Client: The target is bacterial 8-amino-7-oxononanoate synthase: MLQGDERRAQLQRRIAELRAGITTLNLPFELVPSRTGIQALVIGDNVKTLAVAAKLLEQGYWVPAIRPPTVPVGSARLRISLSAAHTPGHITGLVDALAKAV

The starting design is a 67-residue minibinder: SKLLDKLYYQEQLEIEKIHRKFGGKFGVRIPDSVNVNSPKIKKEMKQFQKDMDKYEKKFEKLEKELQ

How does it sit?

Consultant: All structures and binding effects here are predicted by computation, not measured experimentally. The binder's first helix lies against target Arg7, Arg8, Arg35, Thr36, Ile38 and Ser83. In the following loop, binder Val28 and Ile30 pair backbones with target Trp62 and Gly60. The second helix covers target Trp62 and forms salt bridges with target Arg79.

Client: What does the binder mutation pair Arg29Ile/Asp53Trp do?

Consultant: Loop residue Arg29 hydrogen-bonds to the backbone of target Gln59 and Gly60, while Asp53, on the second helix, pairs with target Arg79. Predicted affinity falls. No reliable pose emerges, but losing both polar anchors may be responsible.

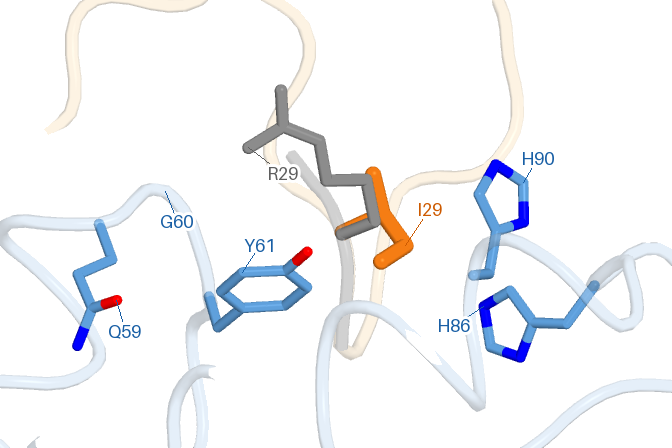
Arg29Ile near target Gln59, Gly60 and Tyr61, with the old side chain gray, the new one orange and target residues blue. Here and below, any dashes link polar atoms that lie close in one sampled model; a bond that most other predictions lack is treated as absent in the text.

Client: And Val28Tyr/Glu56Trp?

Consultant: Val28 rests against target His86 and Leu94; Glu56, on the second helix, meets target Ile38 and forms a salt bridge with Arg79. The pair is expected to reduce affinity. The binder's placement is uncertain, so crowding by the large rings is only a guess.

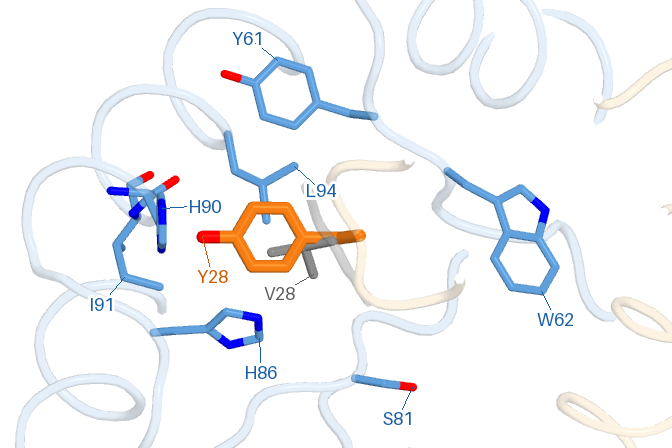
Val28Tyr among target Tyr61, His86, His90 and Leu94.

Client: How about Arg29Lys/Glu56Gln?

Consultant: Besides its hydrogen bonds, Arg29 leans on target Tyr61 and His90; Glu56 pairs with target Arg79. Predicted affinity rises, making this the incumbent, the design that subsequent mutations build on. Lys29 keeps its target partners except Gly60, and Gln56 hydrogen-bonds to Arg79, though binder Gln49 loses its bond there. These contacts don't explain the gain.

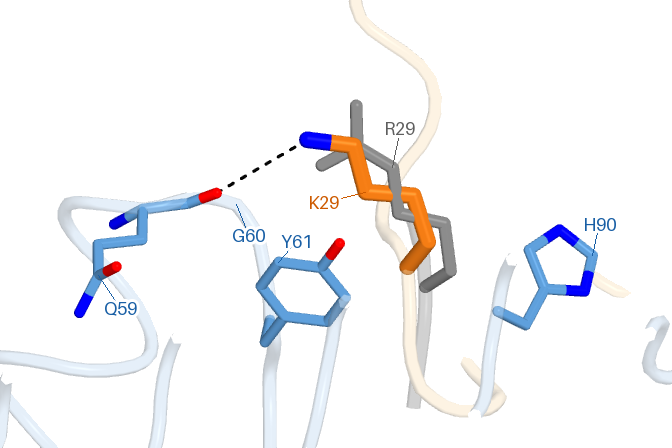
Arg29Lys beside target Gln59, Gly60, Tyr61 and His90.

Client: What happens with Tyr9Glu/Glu11Arg/Gln12Met/His19Tyr?

Consultant: Along the first helix, Tyr9, Glu11 and Gln12 touch target Arg8, Thr36 and Leu11 respectively, and His19 grazes target Ser83. Predicted affinity is far lower. With no dependable pose, the loss can't be traced to any one mutation.

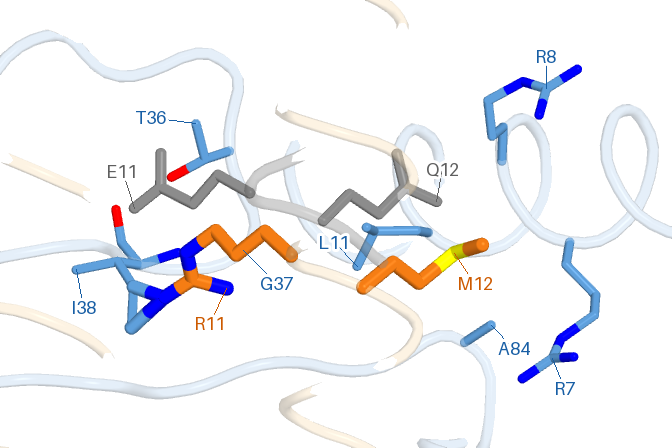
Gln12Met and Glu11Arg near target Leu11, Thr36 and Gly37.

Client: And Tyr9Gln/Ile15Trp?

Consultant: Tyr9 lies against target Arg8, and Ile15, on the same helix, against target Ile38. This is predicted to be harmful. Gln9 still meets Arg8, but Trp15 moves to target Ser81, Leu82 and Ser83. Those new contacts may not compensate for isoleucine's fit, or the tyrosine may be missed.

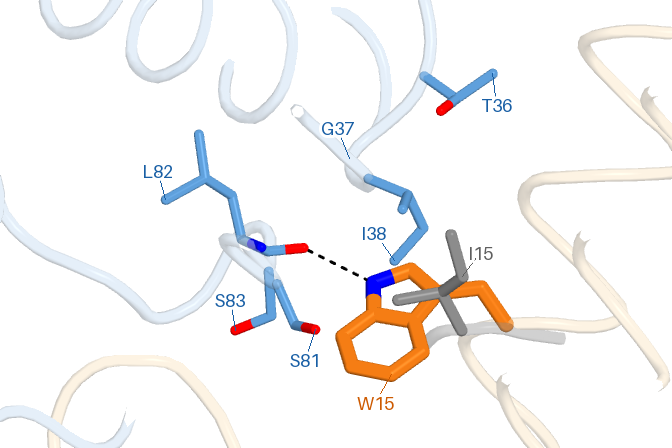
Ile15Trp with target Ile38, Ser81, Leu82 and Ser83.

Client: What about Tyr9Gln/Glu16Leu?

Consultant: Tyr9 contacts target Arg8, and Glu16, further along that helix, makes a salt bridge with target Arg7. Predicted affinity is lower. Both replacements only brush their arginines, suggesting a cost from lost packing and charge pairing.

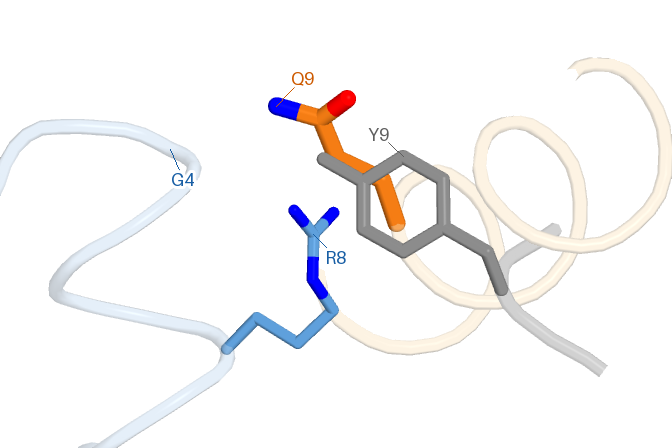
Tyr9Gln beside target Gly4 and Arg8.

Client: How does Asp5Tyr/Glu16Ile fare?

Consultant: Asp5 and Glu16 tie the first helix to target Arg35 and Arg7 through salt bridges. Predicted affinity falls sharply. The pose is unresolved, but neither replacement can balance an arginine's charge, a plausible cause.

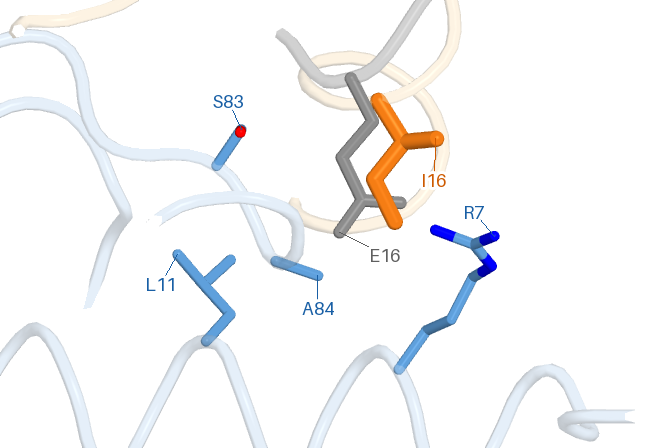
Glu16Ile near target Arg7, Ser83 and Ala84.

Client: What of Leu3Glu/Gln49Asn/Tyr55Leu/Gln56Glu?

Consultant: Leu3 and Tyr55, on different helices, have no lasting target contact. On the second helix, Gln49 touches target Trp62 and Pro64, and Gln56 hydrogen-bonds to target Arg79. The set is expected to enhance affinity greatly and becomes the incumbent. Asn49 keeps the packing while its backbone bonds to Arg79, Glu56 restores the salt bridge, Leu55 skims target Ile38, and Glu3 stays clear. A better hold on Arg79 probably helps, though no mutation is isolated.

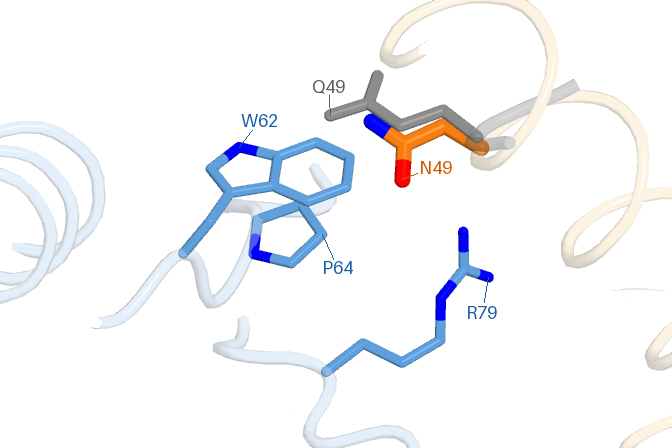
Gln49Asn with target Trp62, Pro64 and Arg79.

Client: And Val28Ile/Asn49Gln?

Consultant: Val28 now nestles among target Tyr61, His86 and Leu94; Asn49 meets target Trp62, Pro64 and Arg79. Predicted affinity falls. Ile28 trades Tyr61 for target Leu82 and His90, and Gln49 adds a hydrogen bond to Arg79. The contacts offer no clear explanation, though the larger side chains may fit less comfortably.

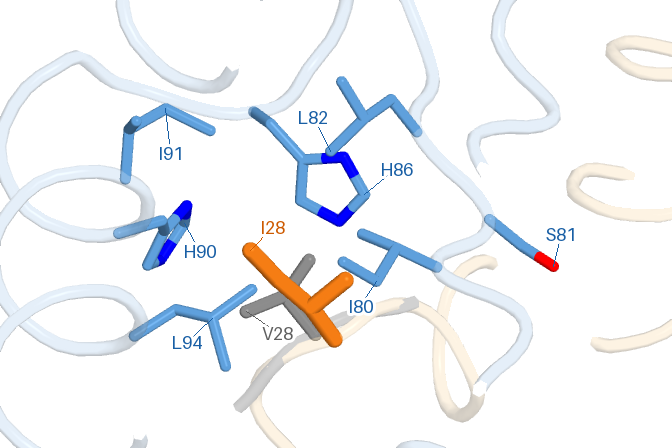
Val28Ile among target Leu82, His86, His90 and Leu94.

Client: What does Asp5Trp/Gly27Asn/Val28Tyr/Asp53Glu do?

Consultant: The aspartates pair with target Arg35 and Arg79. In the loop, Gly27 grazes target Ser81 and His86, and Val28 pairs backbones with target Trp62. The combination is predicted to be very harmful. Asn27 bonds to His86, but both salt bridges vanish, Glu53 turning to target Thr70. Tyr28 shifts to target His90 and loses the backbone pairing, perhaps because its ring is too large.

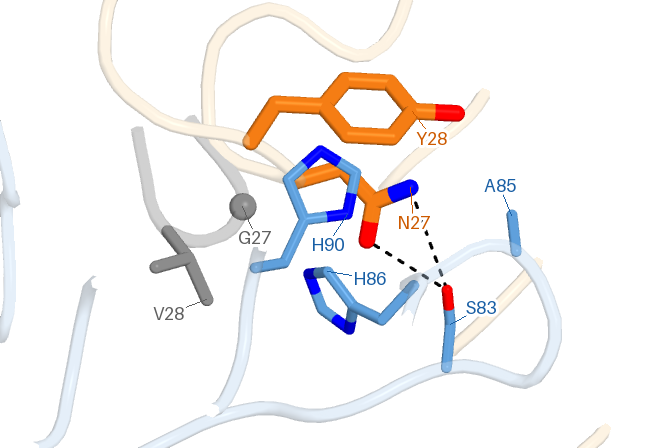
Val28Tyr and Gly27Asn near target His86 and His90, with the old binder laid onto the new pose.

Client: How about Gly27Leu/Asp53Asn?

Consultant: Gly27 has only that glancing contact, and Asp53 forms its salt bridge with target Arg79. Predicted affinity is higher, so this becomes the incumbent. Leu27 rests on target His86 and bonds to it through its own backbone, Asn53 hydrogen-bonds to Arg79, and binder Glu16 gains a bond to target Ser83. The added packing may help, but the two mutations share the credit.

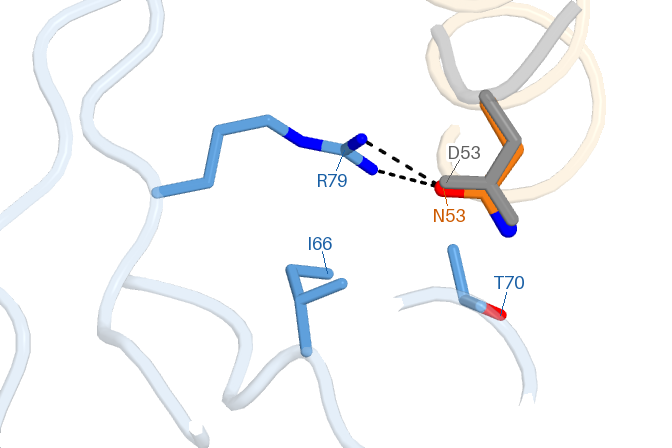
Asp53Asn near target Ile66, Thr70 and Arg79.

Client: And Leu27Asn/Asn49Ser?

Consultant: Leu27 covers target His86, and Asn49 sits against target Trp62 and Pro64. Predicted affinity falls steeply. Asn27 adds hydrogen bonds to target Ser83 and His86, but binder Glu16 loses its Ser83 bond, and Ser49 retains only its backbone bond to target Arg79. The new polar contacts apparently cannot offset what is lost.

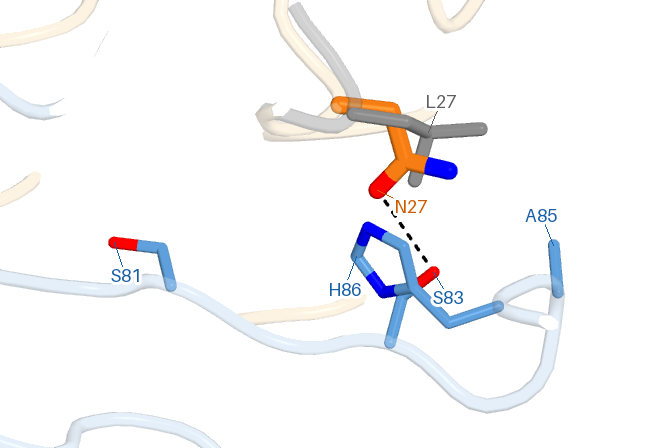
Leu27Asn beside target Ser81, Ser83 and His86.

Client: What happens with Val28Leu/Ile30Pro?

Consultant: Val28 and Ile30 provide the loop's backbone bonds to target Trp62 and Gly60. These mutations are expected to reduce affinity substantially. Both bonds disappear and the binder shifts, separating its Asp5 from target Arg35. Proline lacks a backbone amide hydrogen and leucine reaches further than valine, so either could unseat the loop.

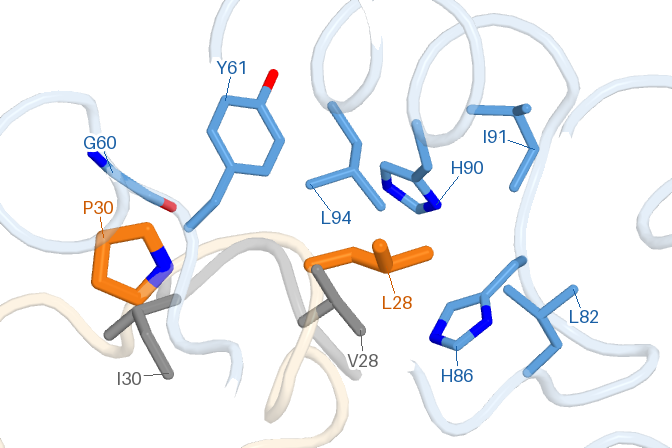
Val28Leu and Ile30Pro with target Gly60, Tyr61, His86 and Leu94.

Client: What about Leu4Phe/Ile15Leu?

Consultant: In the first helix, Leu4 has no persistent partner and Ile15 touches target Ile38. Predicted affinity is lower. Phe4 stays unengaged, while Leu15 moves to target Gly37. Binder Gln12 exchanges its bonds to the backbone of target Gly37 and Leu82 for one to Arg7, and Glu16 lets go of target Ser83. Leucine's different branching may reseat the helix.

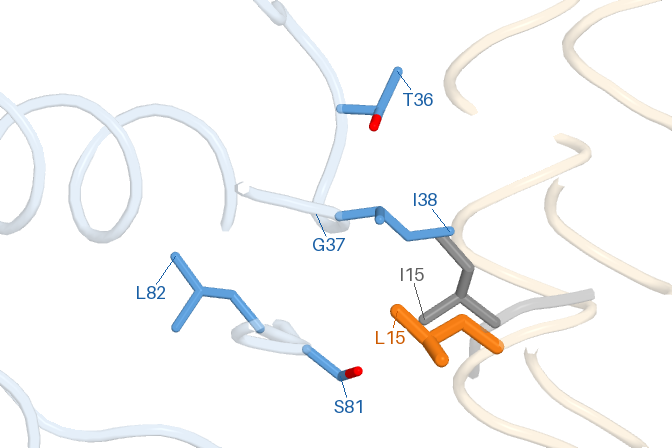
Ile15Leu near target Thr36, Gly37 and Ile38.

Client: And Asp5Leu/Tyr9Phe/Val28Lys/Ile30Tyr?

Consultant: Asp5 and Tyr9 engage target Arg35 and Arg8, Val28 meets target Tyr61 and Leu94, and Ile30 lies on target Trp62. This set is predicted to be strongly harmful. Phe9 keeps its contact, but Leu5 cannot form the salt bridge. Lys28 moves to target His90, losing its backbone pairing, and Tyr30 leaves Trp62. Several losses probably add up.

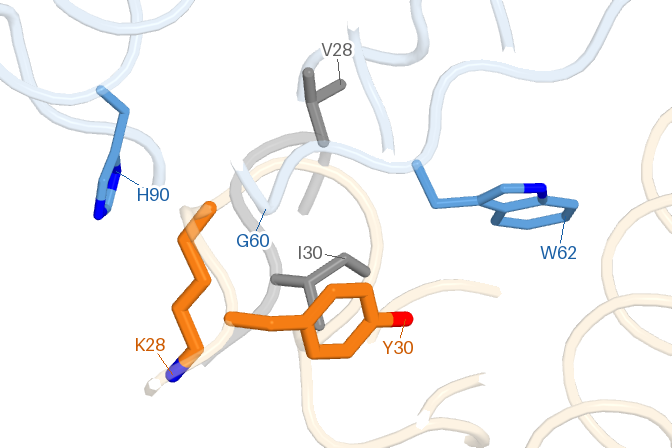
Val28Lys and Ile30Tyr near target Gly60, Trp62 and His90, with the old binder superimposed on the new pose.

Client: How does the Leu4Phe/Glu16Asp/Asn53Asp/Glu56His trial go?

Consultant: Leu4 is unengaged, Glu16 reaches target Arg7, Ser83 and Ala84, and Asn53 and Glu56 hold target Arg79. Predicted affinity is much lower. Asp16 keeps only the Arg7 salt bridge. Asp53 gains a salt bridge to Arg79 as His56 loses one, and binder Asp5 and Tyr8 release target Arg35. Aspartate's shorter reach at position 16 may contribute.

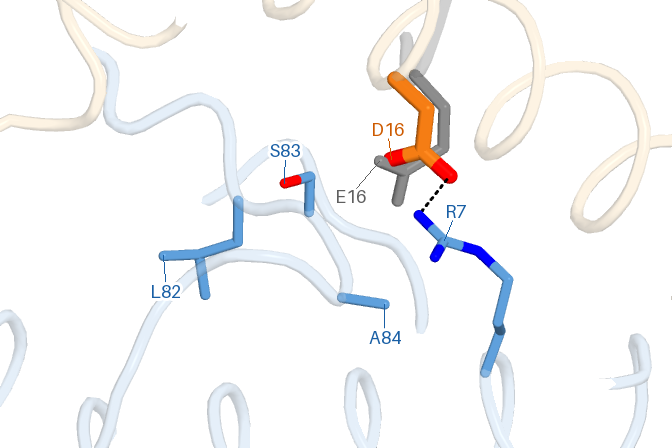
Glu16Asp beside target Arg7, Ser83 and Ala84.

Client: What does Glu11Leu/Met45Phe do?

Consultant: Glu11 lies against target Thr36, and Met45, on the second helix, against target Trp62. Predicted affinity falls markedly. The leucine adds contact with target Ile38 and the phenylalanine with target Pro64, yet binder Gln12 and Glu16 lose their bonds to target Gly37, Leu82 and Ser83. The extra hydrophobic packing may disturb that polar network.

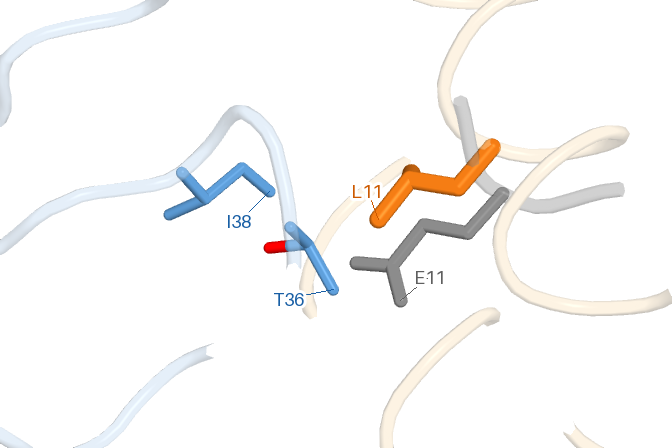
Glu11Leu with target Thr36 and Ile38.

Client: Which design is best overall?

Consultant: The incumbent, which differs from the start by Leu3Glu/Gly27Leu/Arg29Lys/Gln49Asn/Asp53Asn/Tyr55Leu and has far higher predicted affinity: SKELDKLYYQEQLEIEKIHRKFGGKFLVKIPDSVNVNSPKIKKEMKQFNKDMNKLEKKFEKLEKELQ

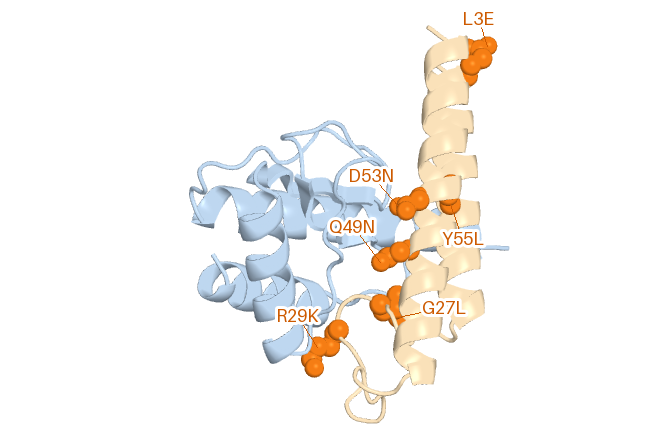
The final complex, with the target pale blue, the binder pale orange and side chains that differ from the start as orange spheres.

Client: So what does this target want from a binder?

Consultant: Since the mutations come in groups, each preference is an inference. On the first helix, the predictions favor acidic Asp5 and Glu16 facing target Arg35 and Arg7, aromatic Tyr8 and Tyr9 alongside, and Ile15 against target Ile38. Polar Gln12 and Glu16 supply hydrogen bonds around target Gly37, Leu82 and Ser83.

In the loop, they favor Leu27 on target His86, Lys29 on target Tyr61, and compact Val28 with Ile30 preserving the backbone pairing. Binder Phe26, Ile30, Met45, Phe48 and Asn49 surround target Trp62, while Asn49's backbone, neutral Asn53 and acidic Glu56 hold target Arg79.

They disfavor designs that enlarge position 28, break the loop's backbone bonds, replace Ile15 or strip the first helix of its interface acids. Extra contacts often accompany lower predicted affinity here, particularly when existing anchors are displaced.